# Binder design against a Bacteroidota periplasmic heavy metal sensor

The target was a periplasmic heavy metal sensor from Bacteroidota, possibly a single domain of the full protein. Its binding site was mostly helical, combining an arginine-rich stretch with exposed aromatic and aliphatic side chains. The binder was a 70-residue miniprotein with three helices. All structures and outcomes described here came from model predictions, and none was measured in an experiment.

Target sequence: MKPKLLITLTLLFFFGTLTAQQRGSRFSKEEVMNRKWTIISEKINASAEDLAKIEPIFRETEEELWNLLAKNREVYRNSRRANAPGSTNFEAINEAMVNFEVENANIHKNYYLKLKKVVSAEVINKLLRAEKEYQRELMQRTAQPRGETRGQREQGRQ

Starting binder sequence: MSELKEEFQEAAFDMVDYMEENGNPAALEAKYILYGVQQYLKSTNSPEDEKTIRKALKNIRKEFKELKKQ

Modelled complex:
């Protein structure tokens, strides 16, 4: 496999319009977390005191969610191997889908309950809205065709 | 909608698995972007979101095809 071609295709998919780096860069889990926190904290425009209370709860919750998503992905990966000699994994897939919904909801509920102890309802509302907006922006980036010449927000190639 | 979301998840994981298996240096960030997108998928069911998910699925399949041309 040739890294140059893979890097080019992946970087165009991966960074959208936010970075122009052509070199593959290794992002640690910590760097991804820091970037997400920076974007979200700027969106909620809360006091430095409130942000300091939120951040450790936010980071803990993100790790829990990432672990849940990794577990879910592992079930999917194992179901692909079931197309080889061995049993079908439809039951495992179905159980993972149902269990993911319950576990994801519980993690989010616990997140809310922890925040409720340390910041106001208005700040929590701003935080939850900012998180949804961030997630929507990620999905919109994924939905953008690569190589779109009008990928800029402004029309008019001229 | 739940079938579309699962279809998206399968396509996305297949592509990330391929990138990891081939040592693609952007695989790590692609993974965490897709984890964030999965959170979006769990919080939404609107018809407009369905349209966006279908576009994203097409893009992932197209990108995966391009990756495999090597």
């Amino acid at each position: 496999m040739k890294p140059k071609l893979l890097i080019t295709l992946t970087l165009l998919f991966f960074f959208g319009t936010l970075t122009a780096q052509q070199r593959g860069s290794r992002f640690s889990k910590e760097e991804v977390m820091n970037r997400k926190w920076t974007i979200i904290s700027e969106k909620i425009n809360a006091s430095a005191e409130d942000l300091a209370k939120i951040e450790p709860i936010f980071r803990e919750t993100e790790e829990e969610l990432w672990n849940l998503l990794a577990k879910n992905r592992e079930v999917y990966r194992n179901s692909r191997r079931a197309n080889a000699p061995g049993s079908t994994n439809f039951e495992a897939i179905n159980e993972a889908m149902v269990n993911f919904e319950v576990e994801n909801a519980n993690i989010h509920k616990n997140y809310y309950l922890k925040l409720k102890k340390v910041v106001s309802a208005e700040v929590i509302n701003k935080l939850l809205r900012a998180e949804k907006e961030y997630q929507r922006e990620l999905m919109q980036r994924t939905a953008q065709p690569r190589g779109e010449t009008r990928g800029q927000r402004e029309q008019g190639r001229q | 909608m739940s079938e579309l979301k699962e279809e998206f998840q399968e396509a996305a994981f297949d592509m990330v698995d391929y990138m990891e298996e081939n040592g693609n240096p952007a695989a790590l960030e692609a993974k965490y972007i897709l984890y964030g997108v999965q959170q979006y998928l769990k919080s939404t069911n609107s018809p407009e979101d369905e349209k966006t998910i279908r576009k994203a699925l097409k893009n992932i399949r197209k990108e995966f095809k391009e990756l495999k041309k090597q």

Each variant was built on the current lead, the best design up to that point, and compared with it.

## The flanks of the interface

The first variant, D17Y, replaced a helix 1 aspartate that formed salt bridges with target Arg73 and Arg77. Relative to the starting design, it was predicted to be detrimental to binding. The tyrosine lay against both arginines and hydrogen-bonded to the Arg77 backbone, but the binder shifted, losing contacts with target Phe100 and Arg146. An aromatic ring can sit well against arginine, yet here it was probably a poor substitute for a negative charge.

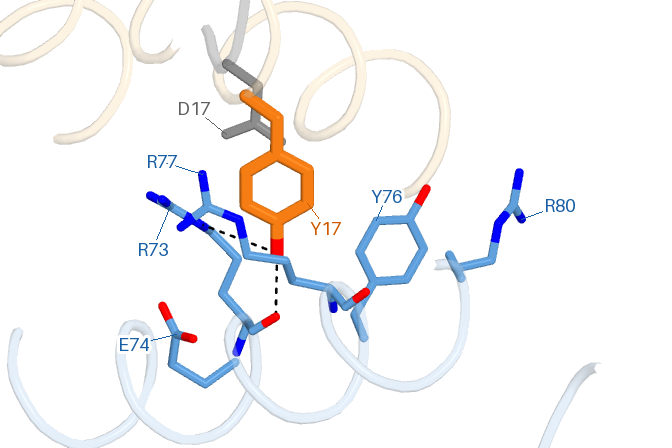
D17Y near target Arg73, Tyr76, Arg77 and Arg80, with the old side chain in gray, the new one in orange and target residues in blue. In every panel, a dashed line is a polar contact in that particular model; the text counts only contacts that most of the models share.

E63S shortened a helix 3 glutamate that touched target Phe13 and paired with target Arg146. In the model, it seemed to leave complex formation unaffected, and the lead stayed as it was. The serine made no lasting contact with the target. Arg146 lies in a loop, so its salt bridge may have been too mobile and exposed to contribute much.

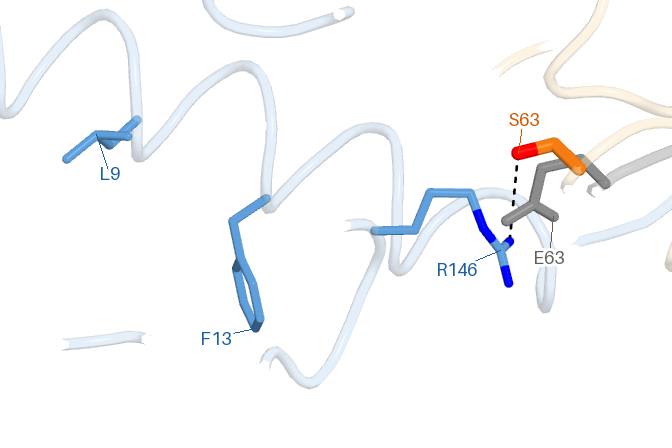
E63S near target Leu9, Phe13 and Arg146.

The next variant combined L41F and K55L. Binder Leu41, in helix 2, only grazed target Met139, while Lys55, in helix 3, rested against target Ala143. The predicted effect of the pair was weaker binding. Phe41 made fuller contact with Met139 and Leu55 still met Ala143, but binder Phe8 lost touch with target Thr142. The extra bulk may have disturbed nearby packing, though neither mutation was tested alone.

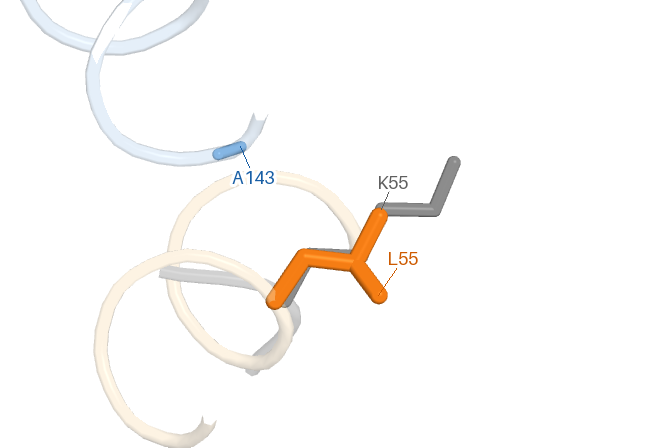
K55L beside target Ala143.

E20P placed proline in helix 1, where binder Glu20 had formed a salt bridge with target Arg73. Its computed effect on binding, judged against the current lead, was a reduction. The proline made no sustained contact, and the binder moved, loosening from target Phe27, Ser28 and Thr142. Losing the charge was a plausible cause, perhaps compounded by proline's tendency to disrupt helices.

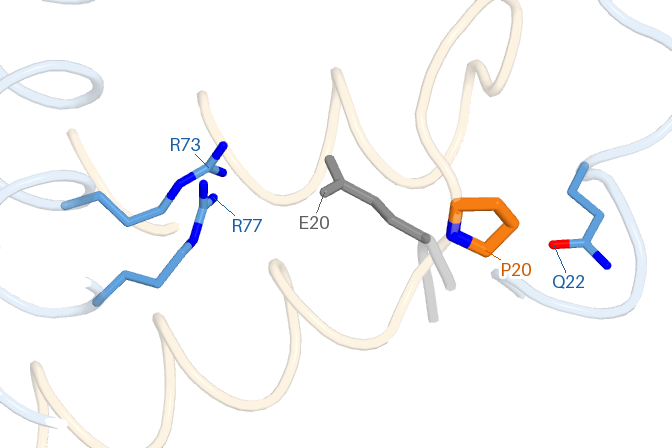
E20P near target Gln22, Arg73 and Arg77.

Another helix 1 variant paired E10I with D17Y. Binder Glu10 had no regular partner on the target, whereas Asp17 bridged target Arg73 and Arg77. The pair was predicted to be detrimental to binding. The model could not place this binder reliably, so no new contacts could be read from it. The result agreed with that of D17Y alone and left the role of E10I unknown.

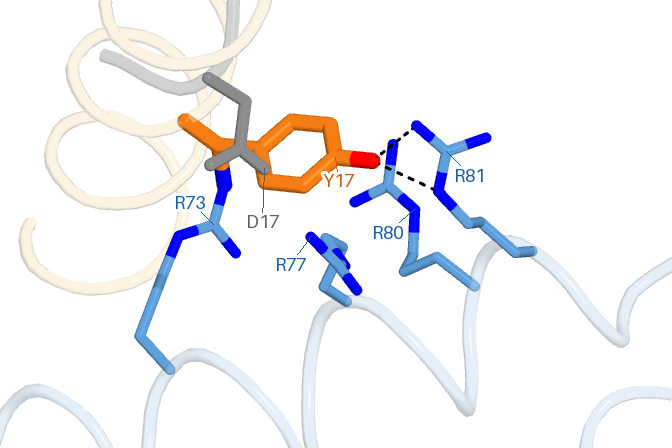
D17Y, from the variant with E10I, near target Arg73, Arg77, Arg80 and Arg81.

## The surface around target Leu138 and Met139

G36Q added a side chain in the middle of helix 2, where glycine had only brushed target Gln135 and Leu138. Relative to the current lead, it strongly favored complex formation in the model, and this variant became the new lead. The glutamine hydrogen-bonded to target Lys36, Glu62 and Gln135 and nestled against Tyr134 and Leu138. Binder Tyr32 also gained a hydrogen bond to target Glu62.

The glycine had probably left a cavity with a partly polar lining. Glutamine suits such a space because its methylene groups can meet nonpolar walls while its amide both donates and accepts hydrogen bonds. Replacing glycine may also have steadied the helix.

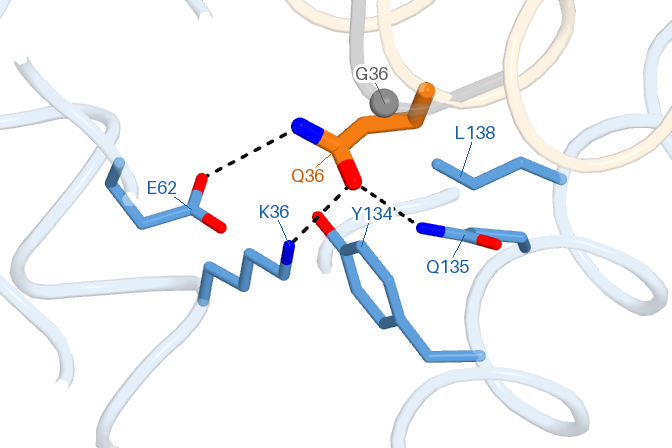
G36Q among target Lys36, Glu62, Tyr134, Gln135 and Leu138.

V37L enlarged the neighboring binder valine, which lay against target Leu138 and Met139. Binding was expected to be neither stronger nor weaker, and the mutation was not kept. Leucine held both contacts and reached target Thr142, and binder Asp49 paired with target Arg136, but binder Ile53 lost contact with Met139. The larger side chain seemed to redistribute the packing without improving it.

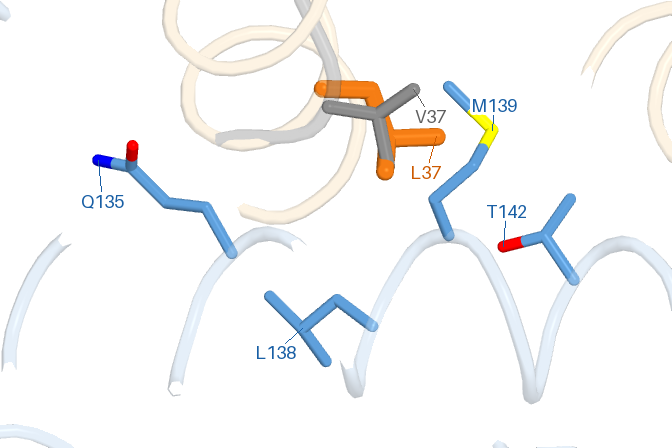
V37L near target Gln135, Leu138, Met139 and Thr142.

F8L removed a helix 1 ring that touched target Met139 and Thr142 in the current lead. The modelled effect on binding was a reduction. Leucine reached only Met139. Binder Tyr32 exchanged its hydrogen bond to target Glu62 for one to Tyr134, and binder Gln36 lost its bonds to target Glu62 and Gln135. The larger ring may have helped to hold helix 2 in position.

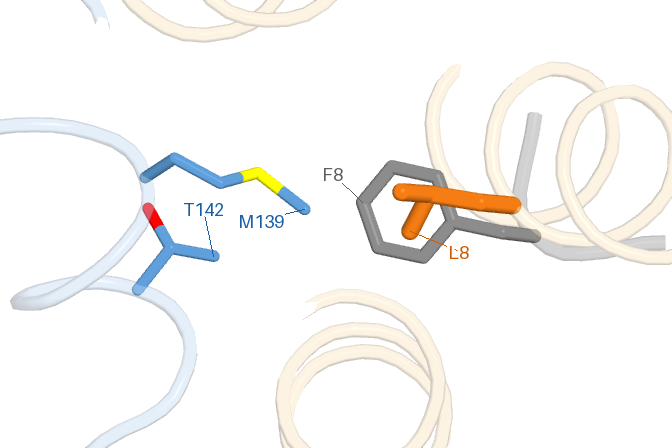
F8L beside target Met139 and Thr142.

## The end of helix 3

L67I changed a leucine near the binder's C-terminus that had no persistent contact with the target. It was predicted to be neutral for binding. Isoleucine made no lasting contact either, which probably explained why the change in branching mattered so little.

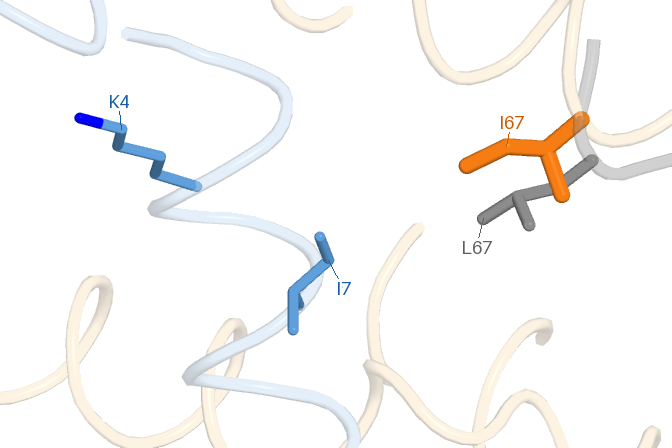
L67I with target Lys4 and Ile7.

L67M put a more flexible side chain in place of the same unengaged leucine. It seemed to leave modelled complex formation unaffected, and the lead kept Leu67. Methionine also stayed clear of the target, although binder Gln39 gained a distant hydrogen bond to target His108. Both results suggested that position 67 lay outside the working interface.

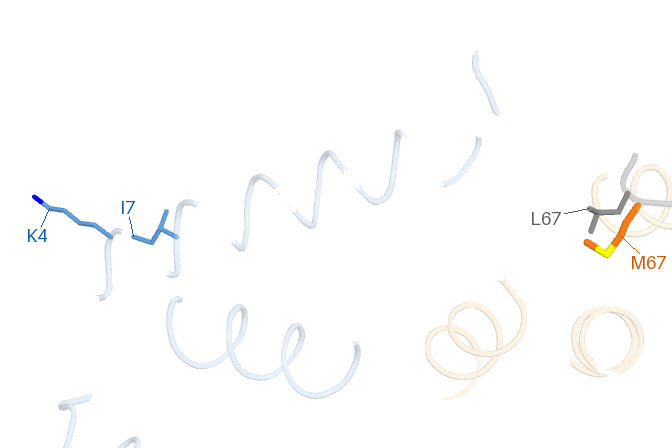
L67M with target Lys4 and Ile7.

## The face of helix 2

E29D and Q39K were introduced together. In the current lead, binder Glu29 touched target Val32, and binder Gln39 hydrogen-bonded to target Asn104. The predicted effect was much weaker binding. Asp29 met target Phe27 instead, while Lys39 bonded to target His108, touched Gln135 and came close to the like charge of target Lys36. Binder Gln36 also lost its bond to Gln135. Repulsion between the lysines was a plausible cause, but the shortening at position 29 could have contributed.

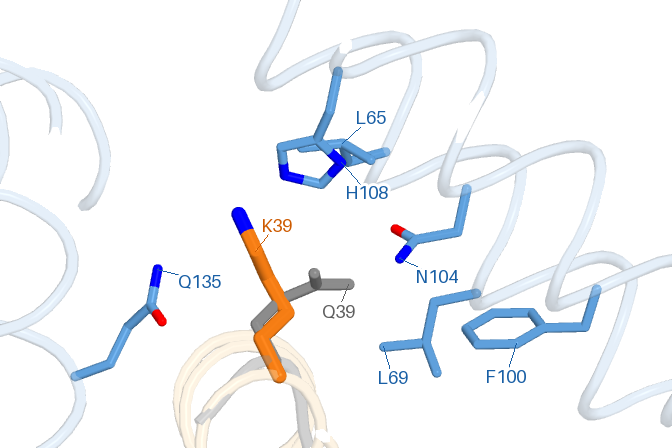
Q39K among target Leu65, Leu69, Phe100, Asn104, His108 and Gln135.

Y32I replaced the binder tyrosine that lay against target Val32, Lys36 and Trp66 and hydrogen-bonded to target Glu62. Its computed effect on binding was a large reduction. Isoleucine still touched Val32 and Trp66 but reached neither Lys36 nor Glu62, and binder Gln36 lost its bond to target Gln135. A short, branched side chain probably could not fill the space that the flat ring had occupied.

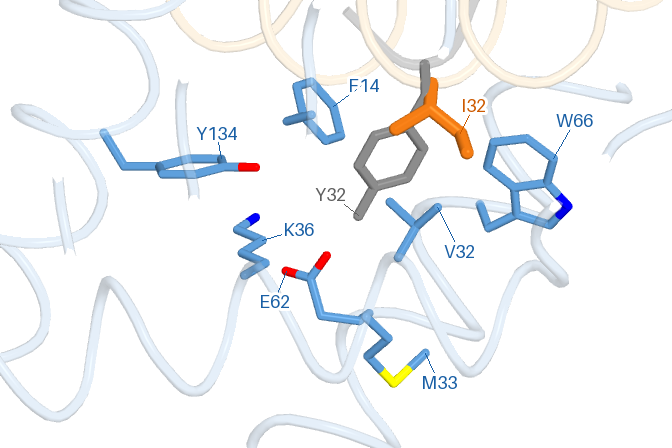
Y32I among target Val32, Lys36, Glu62, Trp66 and Tyr134.

Y32F removed only the hydroxyl of that tyrosine, the group bonded to target Glu62. The mutation was predicted to be beneficial for binding, and it joined G36Q in the lead. Phenylalanine kept the contacts with target Val32, Lys36 and Trp66, and binder Leu28 now reached target Val32 too. The gain came even though both position 32 and binder Gln36 lost their bonds to Glu62. The ring therefore seemed to be the useful part, while the hydroxyl may have cost more to bury than it returned.

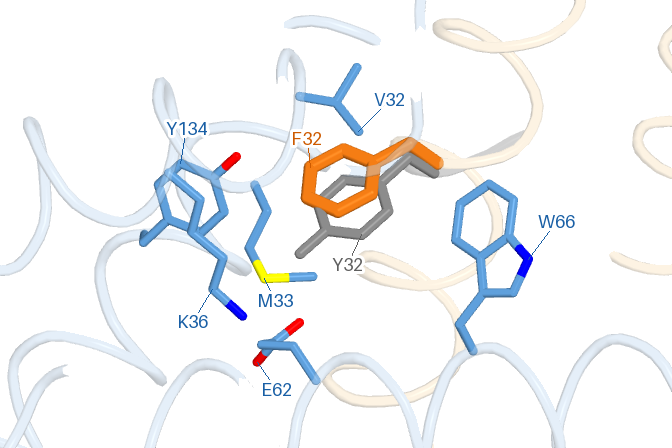
Y32F among target Val32, Met33, Lys36, Glu62 and Trp66.

The following variant combined F32M and Y40F. Binder Phe32 touched target Val32, Lys36 and Trp66, and binder Tyr40 lay along target Gln135, Arg136 and Met139. Relative to the current lead, the pair seemed to disfavor complex formation in the model. Phe40 preserved the tyrosine's contacts, but Met32 missed Lys36, and binder Gln36 again lost its bond to Gln135. The resemblance to Y32I pointed toward the missing ring, although an effect of Y40F could not be excluded.

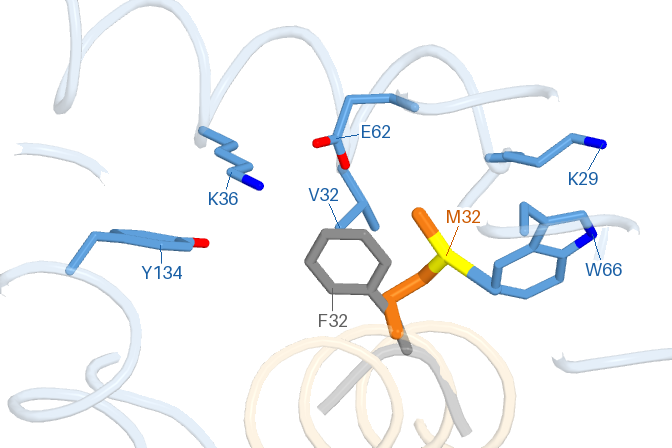
F32M near target Lys29, Val32, Lys36, Glu62 and Trp66.

## Around target Arg73 and Lys36

V16M and K31E changed binder residues on either side of target Arg73. Val16, in helix 1, scarcely reached it, while Lys31, in helix 2, touched target Trp66 and held a positive charge close to the arginine. The predicted effect was stronger binding, and both mutations were carried forward.

Met16 settled against Arg73, while Glu31 formed a salt bridge with it and a hydrogen bond to Trp66. Elsewhere, binder Gln36 regained its bond to target Glu62, and binder Asp49 paired with target Arg136. Turning repulsion into attraction and covering more of the arginine were both reasonable explanations, and their shares could not be separated.

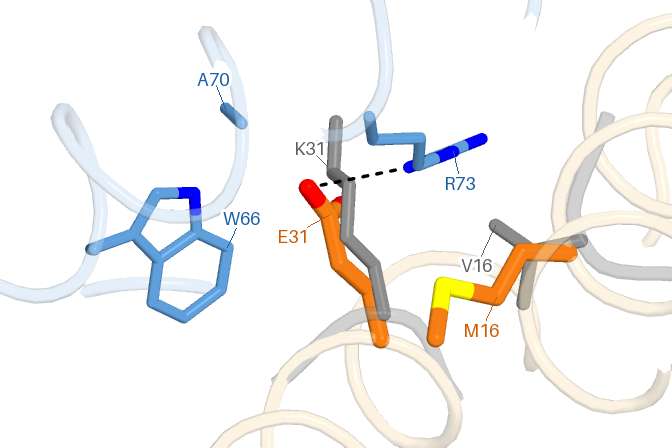
K31E and V16M near target Trp66, Ala70 and Arg73.

F32Y restored the hydroxyl on the binder ring that touched target Val32, Lys36 and Trp66. Its modelled effect on binding, judged against the current lead, was a reduction. The tyrosine kept those contacts without recovering its bond to target Glu62. The binder shifted and lost the links from its Tyr35, Gln39 and Asp49 to target Arg73, Leu69 and Arg136, respectively. As before, the pocket appeared to accommodate the ring better without a hydroxyl.

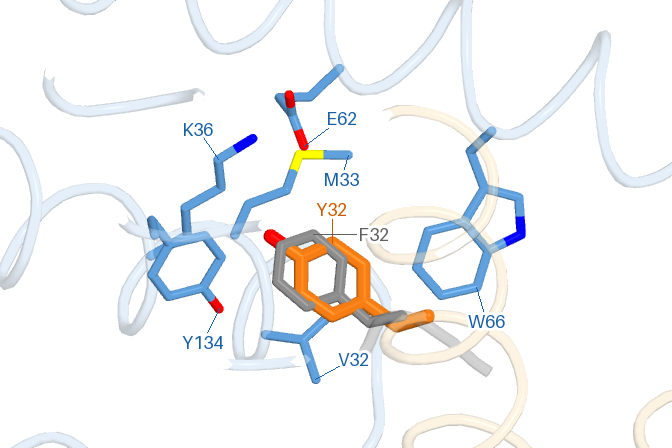
F32Y among target Val32, Lys36, Glu62, Trp66 and Tyr134.

E20N put a shorter, neutral amide in place of the binder glutamate paired with target Arg73. It was predicted to be detrimental to binding. Asparagine hardly reached the arginine, and binder Phe13, Met16 and Asp17 all lost contact with it as the binder moved. Binder Tyr35 now met target Phe100 and Asn104. Together with E20P, this suggested that the charge and reach of Glu20 helped anchor helix 1.

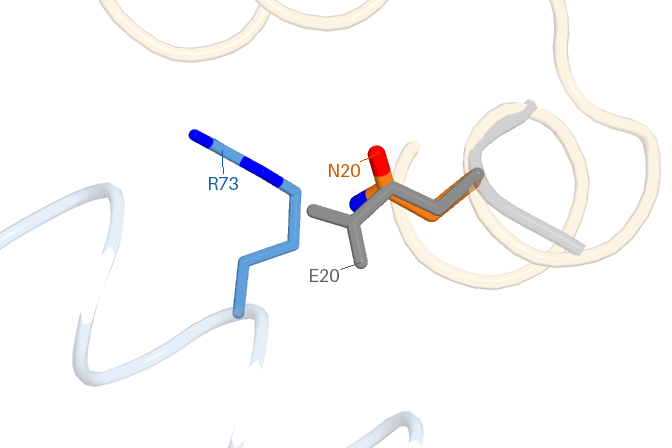
E20N near target Arg73, with the previous binder overlaid on the new pose.

Q36N took a methylene out of the binder glutamine that bonded to target Lys36, Glu62 and Gln135 and touched Tyr134 and Leu138. In the model, it seemed to disfavor complex formation. Asparagine kept the Lys36 bond and the contacts with Tyr134 and Leu138 but missed Glu62 and Gln135. The binder shifted, losing the same links to target Arg73, Leu69 and Arg136 as with F32Y. The amide apparently needed the longer side chain to span the pocket.

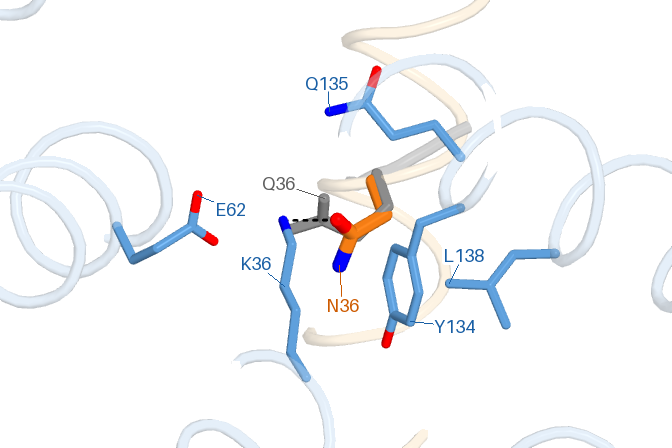
Q36N among target Lys36, Glu62, Tyr134, Gln135 and Leu138.

## The overall lead and the target's preferences

The best design carried V16M, K31E, Y32F and G36Q. It was predicted to bind far better than the starting design, and its interface was modelled with confidence.

Final binder sequence: MSELKEEFQEAAFDMMDYMEENGNPAALEAEFILYQVQQYLKSTNSPEDEKTIRKALKNIRKEFKELKKQ

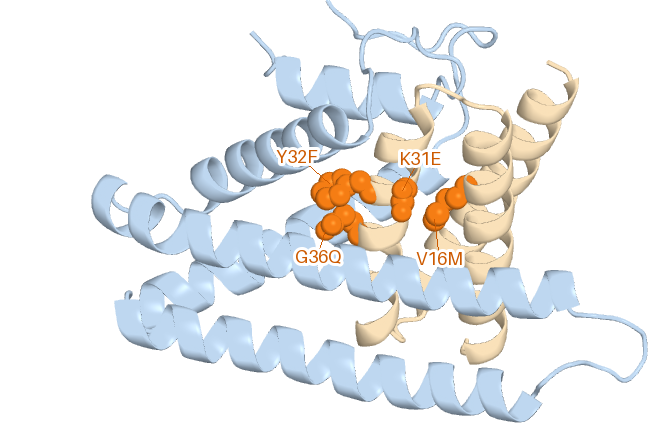
The final complex, with the target in pale blue, the binder in pale orange and side chains that differ from the start as orange spheres.

The predictions favored an interface centered on helix 2. Binder position 36 did best with glutamine, long enough to reach the polar groups around target Lys36 and Gln135, while glycine and asparagine fared worse. Position 32 did best with phenylalanine against target Val32, Lys36 and Trp66. A smaller aliphatic residue or an added hydroxyl was disfavored there.

Around target Arg73 and Arg77, the predictions favored acidic residues at binder positions 17 and 20, and Glu31 together with Met16. On the Met139 side, they favored phenylalanine over leucine at position 8 and accepted valine or leucine at 37. Positions 63 and 67 tolerated the substitutions tried. The predictions argued against trading away the salt bridges at 17 and 20 and, less certainly, against placing lysine near target Arg73 or Lys36 or adding hydrophobic character at binder positions 41 and 55 together.